# Worked Problems in Nanobody Design: A DUF1798 Family Protein

The target is a DUF1798 family protein from Bacillaceae.

Target sequence: MDNHKQLRFLSLTKELRKLTKKMYDFVDIEMTKERYEERFFTEFKPFADEVHYKASEWKELAMEWVDYESPKYIYTMQITNLFDNITGMAITVCQPRARKKNVIETIKSIEYILQTIESQMHVSIEGAGTTCDRS

Starting nanobody, numbered sequentially along the chain: EVQLVESGGGLVQPGGSLRLSCAASGFTISSYSMAWFRQAPGKEREFVAESYSPNLIIYGASVVGRFTMSRDDSKNTVYLQMNSLRAEDTAVYYCAARKFLAFSTKYEYWGQGTLVTVSS

The predicted pose of the binder on its target:
């Protein structure tokens, strides 16, 4: 996996972590049909679109990263599950009648997995860039 | 040549149902986000629903709970099941497609539309 792809993968992972944090803002809203209609085009649809767009590119790079780097305890199934969870949650948090407890647990799970992936990216980059370049 | 062709429109009574189809040719819908829009006479085009993938669909507030979008990637076709139809659902319904891999908030392909008339 070349350096440009690794940097893009890291950047997208950080962006997805920010988007996941933003999901808490939607969970706190008492969502009625009227509020959903009022905020659909200004907030909810753009948010769902952004998450899907960035998560789709992230998934392609994450699958390549798993294949080439063999990260510790991270497999293609976890990448697929994260993609399904984050894209599905981006819609669910905006909908009326979302069950808040289950939603919060899913958001926390997404945050944990993204943080774990990012921490292994930093270790791989630091090891390749700093310790092998002794002059 | 890329085409989206809607069908299944017609005249229906309030409370009735219709199923729209949109057949795609010239591209494979599996790598696209597929959407339905509608435009009533004298009104702006309104978002109805979008299928980012077969299991990931978002609905506009005016149709949520009444309309169900689906897609069959093996037939290169999307569907809109419209239930509990109301007079305000009268419009020309358009199928549209966009690809997320390039940054684009615009729909690249549009069908010519199919007319749905809900009349008592």
């Amino acid at each position: 996996m070349d350096n440009h792809k690794q940097l893009r993968f890291l950047s997208l992972t950080k962006e997805l972590r920010k988007l996941t944090k933003k999901m808490y803002d939607f969970v706190d809203i008492e969502m009625t049909k009227e509020r959903y209609e009022e905020r659909f085009f200004t907030e909810f649809k753009p948010f769902a679109d952004e998450v899907h767009y960035k998560a789709s590119e992230w998934k392609e790079l994450a699958m390549e990263w798993v294949d080439y780097e063999s990260p510790k305890y991270i497999y293609t199934m976890q990448i697929t599950n994260l993609f399904d969870n984050i894209t599905g949650m981006a819609i669910t948090v905006c909908q009326p009648r979302a069950r808040k407890k289950n939603v919060i647990e899913t958001i926390k799970s997404i945050e944990y997995i993204l943080q774990t992936i990012e921490s292994q990216m930093h270790v791989s980059i630091e090891g390749a860039g700093t310790t092998c370049d002794r002059s | 040549e890329v085409q989206l062709v809607e069908s299944g429109g017609g005249l229906v009574q309030p409370g009735g149902s219709l199923r729209l189809s949109c057949a795609a040719s010239g591209f494979t819908i599996s790598s696209y986000s597929m959407a339905w829009f509608r435009q009533a006479p004298g009104k702006e085009r309104e978002f109805v629903a979008e299928s980012y993938s077969p299991n990931l669909i978002i609905y506009g507030a005016s149709v949520v709970g009444r309309f169900t979008m689906s897609r069959d990637d093996s037939k290169n076709t999307v569907y809109l099941q419209m239930n509990s139809l109301r007079a305000e659902d009268t419009a020309v319904y358009y199928c549209a497609a966009r690809k997320f891999l390039a940054f684009s908030t615009k729909y690249e392909y549009w069908g010519q539309g199919t007319l749905v008339t809900v009349s008592s």

Every structure and every binding outcome below is computed, a plausible estimate from a structure prediction model and not a measurement.

## Round 1: Tyr59Lys

Problem: The template is the starting nanobody. Tyr59Lys, in CDR2, replaces an aromatic side chain with a long, positively charged one. How does the substitution fare?

Solution: It is computed to be strongly unfavorable, so the template stays as it is. In the template, the backbone of Tyr59 hydrogen-bonds to target Tyr36. With Lys59 the model finds no placement it can trust, so there are no reliable new contacts to compare, and the cause stays open.

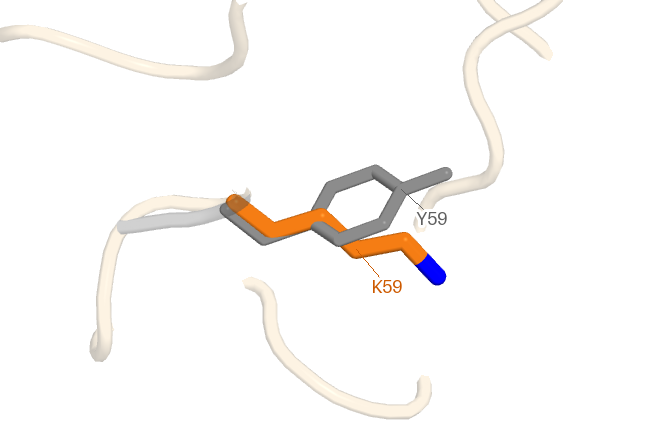
Tyr59Lys laid onto the earlier design's pose, with the old side chain gray, the new one orange and target residues blue, though none is close enough to be drawn. Throughout, dashed lines are the polar contacts of just the one model drawn; the description keeps to bonds found in a majority of the models.

## Round 2: Ile58Trp

Problem: Next door in CDR2, Ile58Trp swaps a mid-sized greasy side chain for the largest aromatic one. Does the extra bulk pay?

Solution: Predicted binding is greatly reduced, and the template keeps Ile58. Ile58 nestles against target Phe40, Lys45 and Ile91. Trp58 reaches all three and adds Phe44, Ala48 and Cys94, yet binder Tyr52 loses its contact with Ala48. More contact is not better here; perhaps the larger ring crowds its neighbor.

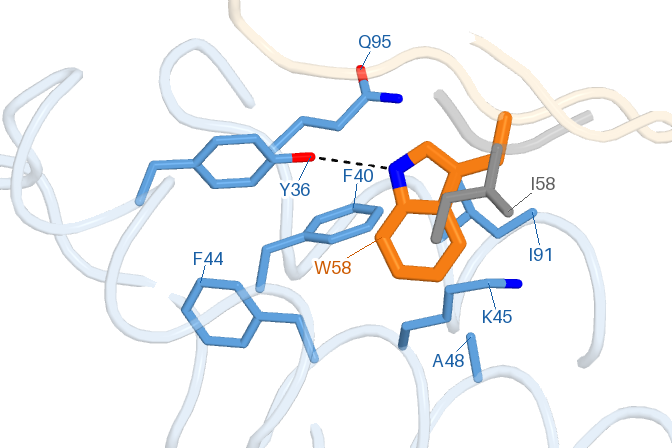
Close-up of Ile58Trp with target residues Tyr36, Phe40, Phe44, Lys45, Ala48, Ile91 and Gln95.

## Round 3: Tyr52Trp

Problem: Tyr52 is also in CDR2. Tyr52Trp keeps an aromatic side chain but makes it larger and removes the hydroxyl. Can Trp stand in for Tyr?

Solution: No; the substitution underperforms the template by a wide margin in silico and is not carried forward. Tyr52 hydrogen-bonds to target Lys45 and Asp49 and lies against Ala48, Asp49, His52 and Ile91. For Trp52 the model offers no dependable pose. Size or the missing hydroxyl could be to blame, and this round cannot separate them.

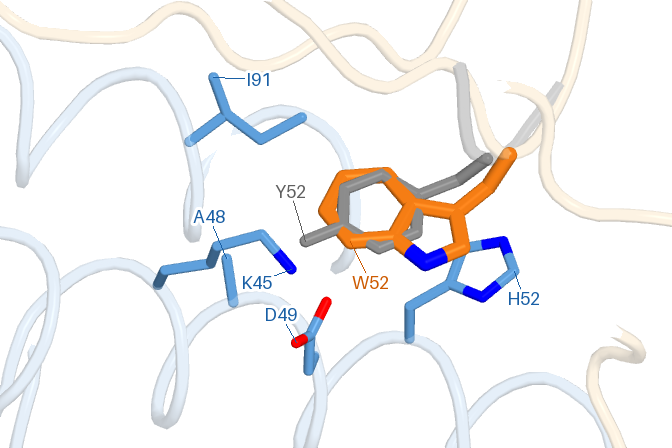
Close-up of Tyr52Trp with target residues Lys45, Ala48, Asp49, His52 and Ile91.

## Round 4: Tyr59Val

Problem: Position 59 returns, this time with a small, uncharged side chain: Tyr59Val. What changes?

Solution: Very little. The substitution is predicted to be tolerated, about level with the template, which keeps Tyr59. The backbone hydrogen bond to target Tyr36 survives, as a bond that doesn't involve the side chain can. Elsewhere, binder Val64 gains contact with Tyr36, and binder Phe103 with target Glu50, without a clear change in the prediction.

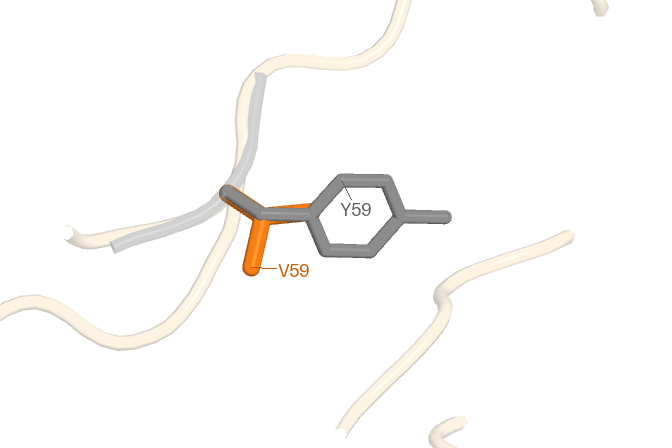
Close-up of Tyr59Val, with no target residue close enough to be drawn.

## Round 5: Phe100Arg

Problem: Phe100 sits in CDR3. Phe100Arg trades a greasy aromatic ring for a long, charged chain. Is the trade favored?

Solution: It is favored by the calculation, and Arg100 enters the template. Phe100 rests on target His52 and Tyr53, whereas Arg100 keeps only His52. The listed contacts shrink while the prediction improves, so they do not explain the gain.

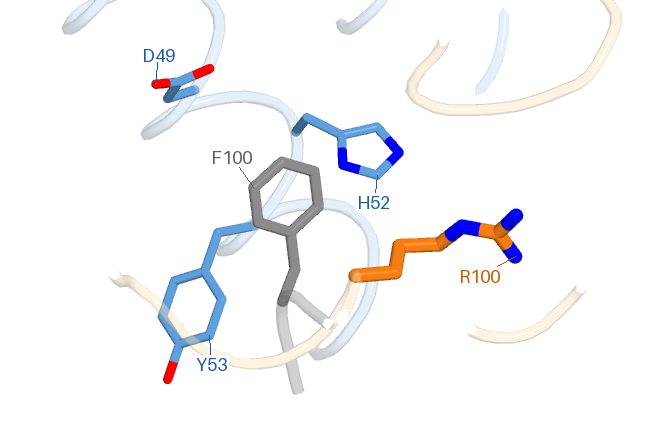
Close-up of Phe100Arg with target residues Asp49, His52 and Tyr53.

## Round 6: Leu56Ser

Problem: With Arg100 in place, Leu56Ser replaces a greasy CDR2 side chain with a small polar one. Does the template gain or lose?

Solution: It gains: the substitution outperforms the template in silico, and Ser56 is carried forward. Leu56 touches target His52, Thr87 and Ile91. Ser56 gives up the last two but hydrogen-bonds to His52 while staying in contact with it. Binder Arg100 also moves from target His52 to target Ser56. The new polar bond may help outweigh the lost greasy contact.

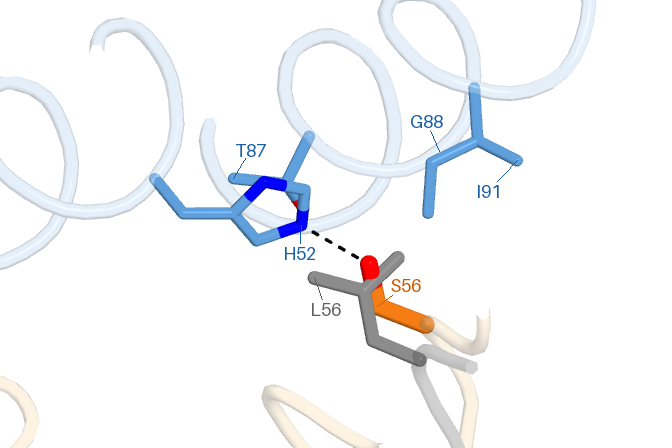
Close-up of Leu56Ser with target residues His52, Thr87, Gly88 and Ile91.

## Round 7: Ile58Gln

Problem: Back at position 58, Ile58Gln puts a polar side chain where a greasy one sits. Can this spot accept polarity?

Solution: The substitution is predicted to be severely damaging, and Ile58 remains. The whole pose shifts. Instead of lying against target Phe40, Lys45 and Ile91, Gln58 only grazes Thr92, Arg99, Asn102 and Val103. Binder Ser56 loses its hydrogen bond to His52, binder Ala61 its contact with Tyr36, and binder Arg100 its contact with target Ser56. A likely reason is that polar Gln is a poor partner for greasy Phe40 and Ile91.

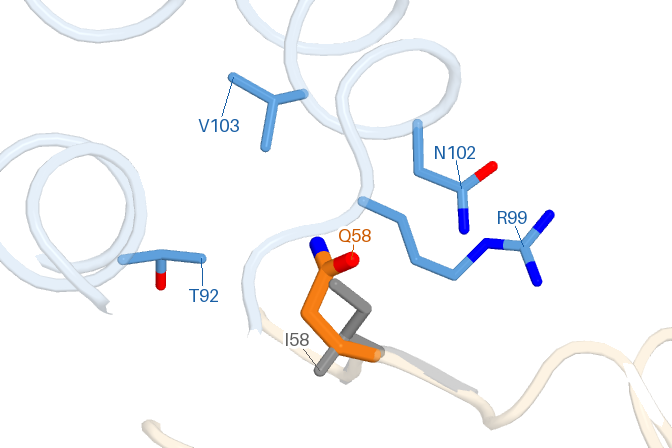
Close-up of Ile58Gln, the old binder laid onto the new pose, with target residues Thr92, Arg99, Asn102 and Val103.

## Round 8: Tyr52Phe

Problem: Tyr52Phe keeps the ring and removes only the hydroxyl. How much does that one group matter?

Solution: A great deal, by this estimate: the substitution is strongly disfavored by the calculation, and Tyr52 stays. Phe52 still lies against target Ala48, His52 and Ile91, but the hydrogen bonds to Lys45 and Asp49 are gone, as is contact with Asp49. Binder Ser56 also loses its bond to His52. Because the ring is retained, the hydroxyl's polar bonds probably matter much more than the ring's contacts alone.

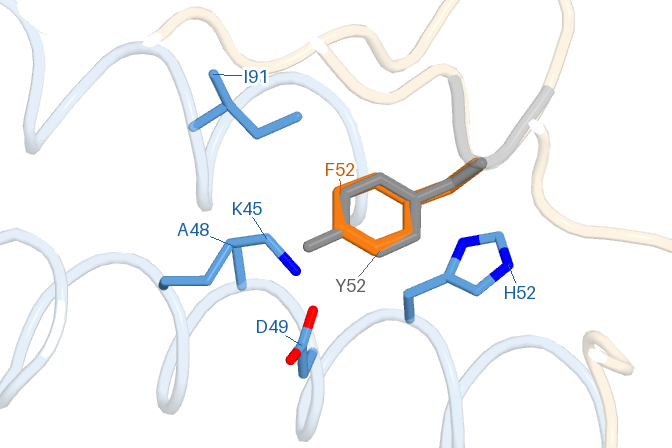
Close-up of Tyr52Phe with target residues Lys45, Ala48, Asp49, His52 and Ile91.

## Round 9: Tyr52Leu

Problem: Tyr52Leu removes both ring and hydroxyl, leaving a compact greasy side chain. Where does it land?

Solution: Below the template, with predicted binding reduced, so Tyr52 is kept. Leu52 touches target Ala48 and His52, and its backbone hydrogen-bonds to His52, but the side-chain bonds to Lys45 and Asp49 disappear. Binder Ser56 gains a bond to Thr87, while binder Arg100 loses target Ser56. The new bonds do not seem to make up for the lost ones.

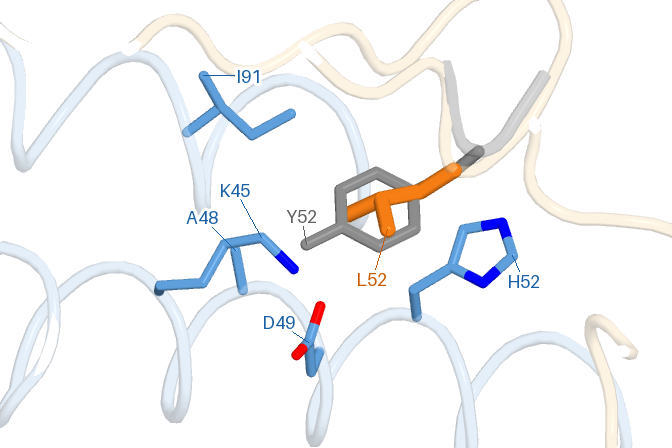
Close-up of Tyr52Leu with target residues Lys45, Ala48, Asp49, His52 and Ile91.

## Round 10: Ala102Phe

Problem: In CDR3, Ala102Phe turns a tiny side chain into a large aromatic one. Does it find a partner on the target?

Solution: Apparently not. Predicted binding is unchanged, and the template keeps Ala102. Both Ala102 and Phe102 make only marginal contact with target Tyr53, which fits the flat result.

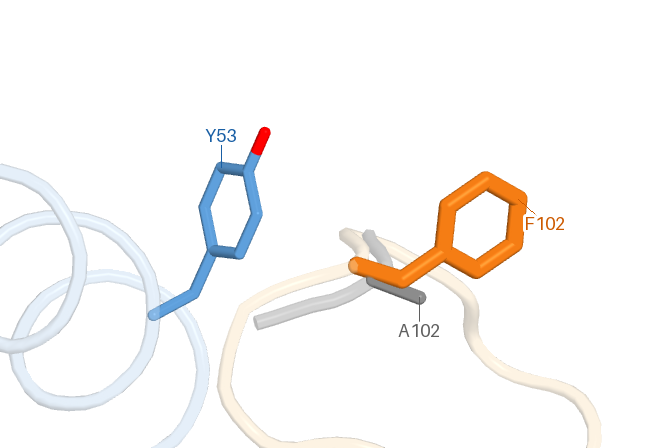
Close-up of Ala102Phe with target residue Tyr53.

## Round 11: Arg100Leu

Problem: Position 100 now holds Arg. Arg100Leu makes it greasy again, but without an aromatic ring. Is this a step back?

Solution: The substitution is predicted to be advantageous, and Leu100 joins Ser56 in the template. Arg100 touches only target Ser56, while Leu100 lies against His52 and Tyr53. Greasy contact with these two rings may help, yet Phe100 touched the same pair and was outranked by Arg in Round 5. Contacts alone therefore don't settle the matter, and Leu and Phe are not compared directly.

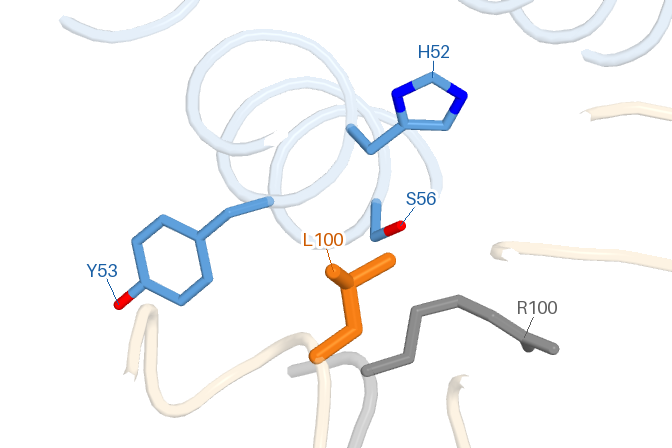
Close-up of Arg100Leu with target residues His52, Tyr53 and Ser56.

## Round 12: Tyr52Ile

Problem: Tyr52Ile tests another greasy, ringless side chain at position 52. Does the branched shape do any better?

Solution: No, it is computed to be highly unfavorable, and the template is unchanged. The Tyr52 side chain now hydrogen-bonds to Lys45 and Asp49, including the backbone of Asp49. Ile52 keeps only contact with target His52. Like Phe and Leu, it cannot form side-chain hydrogen bonds, which is the probable weakness.

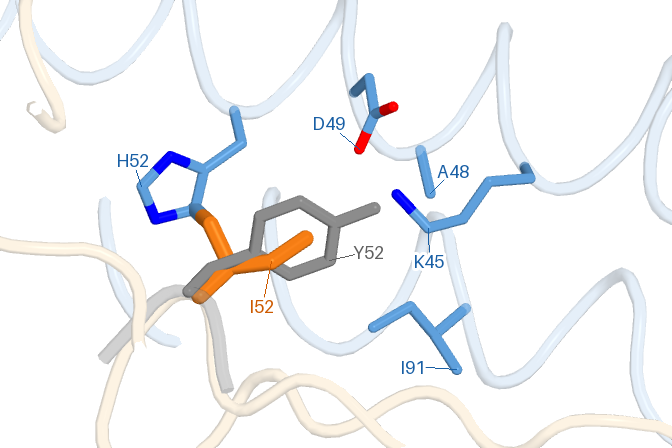
Close-up of Tyr52Ile with target residues Lys45, Ala48, Asp49, His52 and Ile91.

## Round 13: Leu101Asp

Problem: Leu101Asp places a negative charge in CDR3 in exchange for a greasy side chain. Does the target notice?

Solution: Hardly. The substitution is predicted to be tolerated, scoring neither a gain nor a loss, and Leu101 stays. Before and after, this residue only brushes target Tyr53, so its chemistry probably has little to act on.

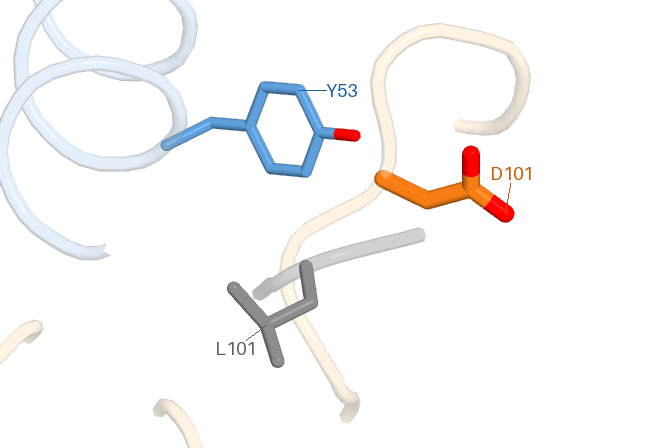
Close-up of Leu101Asp, the old binder laid onto the new pose, with target residue Tyr53.

## Round 14: Ala102Pro

Problem: Ala102Pro brings a rigid residue to position 102. Does it alter the outcome?

Solution: Predicted binding is essentially unchanged, and Ala102 remains. Pro102 does settle more firmly against target Tyr53 than Ala102 does, but this added contact brings no visible benefit.

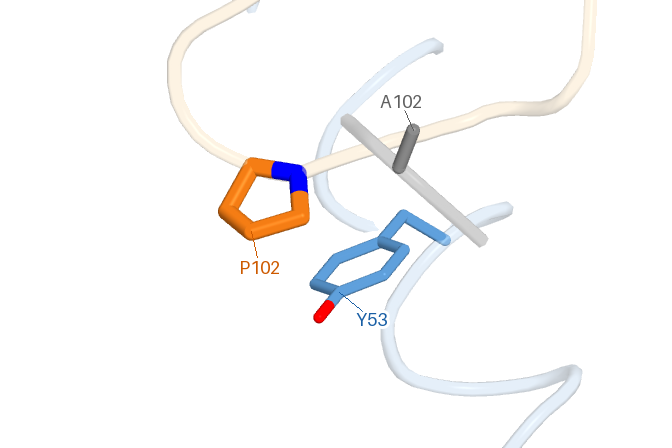
Close-up of Ala102Pro, the old binder laid onto the new pose, with target residue Tyr53.

## Round 15: Tyr52Arg

Problem: Tyr52Arg offers a side chain that can hydrogen-bond but carries a positive charge. Is bonding ability enough?

Solution: Not here: the substitution falls far below the template in silico, and Tyr52 holds its place. The model gives no trustworthy pose for Arg52, so its contacts cannot be read. One plausible problem is its positive charge near target Lys45.

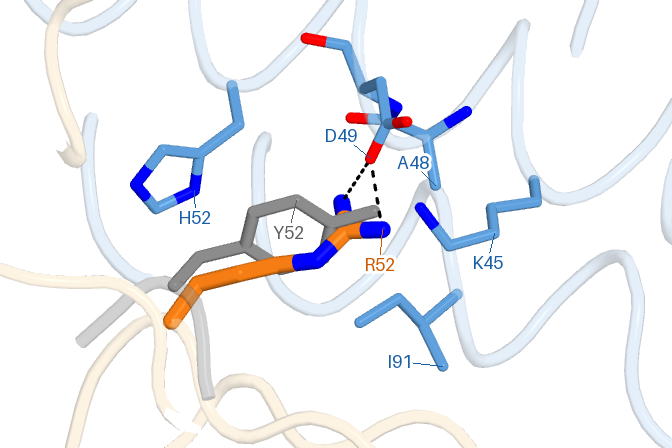
Close-up of Tyr52Arg with target residues Lys45, Ala48, Asp49, His52 and Ile91.

## Round 16: Glu50His

Problem: Glu50, in CDR2, is negatively charged. Glu50His removes that charge and adds a ring. What follows?

Solution: Predicted binding is sharply reduced, and Glu50 is retained. Glu50 forms a salt bridge with target Lys45, though it also sits near the like charge of Asp49. His50 touches Lys45 without the salt bridge. Binder Tyr52 loses its bond to Lys45, and Leu100 its contact with His52. Losing the charge pairing is the likeliest cause.

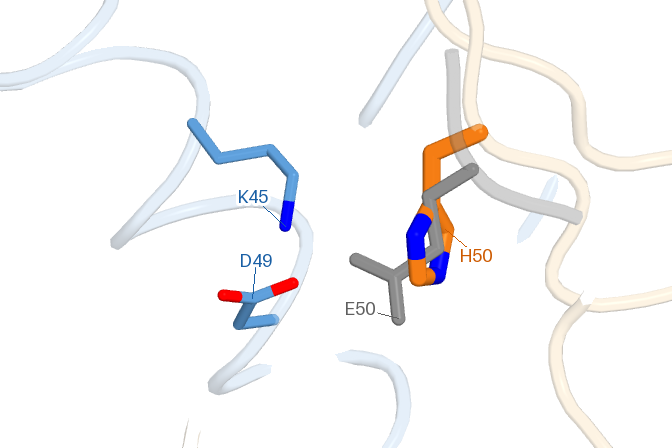
Close-up of Glu50His with target residues Lys45 and Asp49.

## Round 17: Arg98Gly

Problem: Arg98Gly strips a positively charged side chain from CDR3. Does the interface suffer?

Solution: The calculation sees no real difference, and Arg98 stays. Arg98 has a salt bridge with target Asp49 but lies near the like charge of Lys45. Gly98 has no lasting contact, and Tyr52 loses its bond to Lys45. In return, Leu100 reaches Asp49, and the backbones of Ala102 and Ser104 hydrogen-bond to Glu50 and Asp49 of the target. These gains may offset the losses.

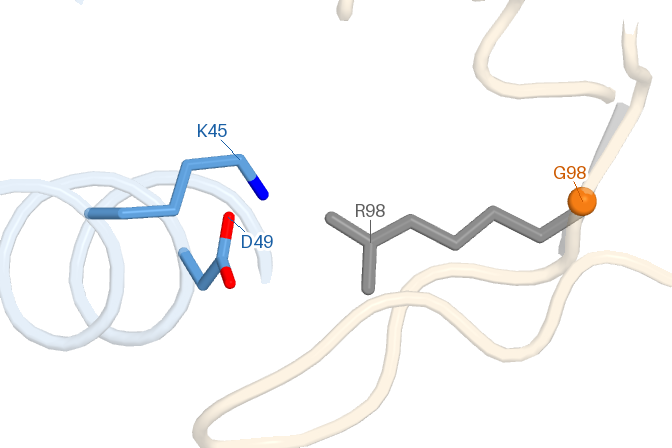
Close-up of Arg98Gly with target residues Lys45 and Asp49.

## The Best Design

The overall best is the template from Round 11, carrying Leu56Ser and Phe100Leu. It is predicted to bind far better than the starting nanobody.

Best design sequence: EVQLVESGGGLVQPGGSLRLSCAASGFTISSYSMAWFRQAPGKEREFVAESYSPNSIIYGASVVGRFTMSRDDSKNTVYLQMNSLRAEDTAVYYCAARKLLAFSTKYEYWGQGTLVTVSS

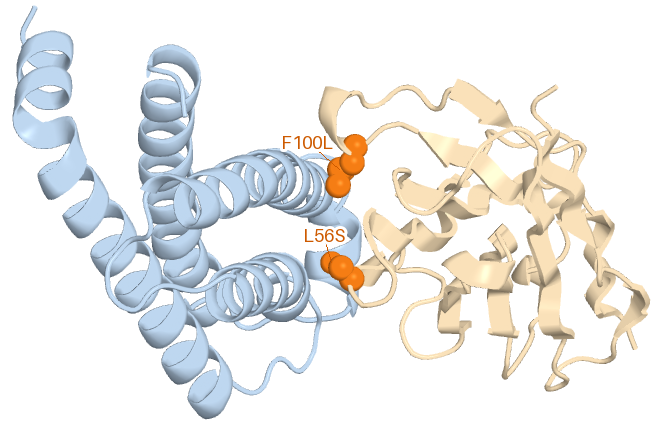
The whole final complex, target pale blue and binder pale orange, with the side chains that differ from the start as orange spheres.

## What This Target Wants from a Binder

The predictions favor Tyr at position 52, where an aromatic ring with a hydroxyl meets target Lys45 and Asp49. Trp, Phe, Leu, Ile and Arg all do worse there. They also favor a negative charge at 50 to pair with Lys45, and a mid-sized greasy side chain at 58 against Phe40 and Ile91; bulky Trp and polar Gln both fail in silico.

At 56, small polar Ser is preferred to Leu, beside His52. At 100, Leu is the best choice in its setting, but the order of Phe, Arg and Leu has no simple explanation. Position 59 accepts Val but not Lys, so avoid that positive charge. Positions 101 and 102 tolerate the changes tried, and the Arg98 salt bridge looks dispensable. Phe47 and Ala61 also touch the target but are never varied, so their importance remains untested.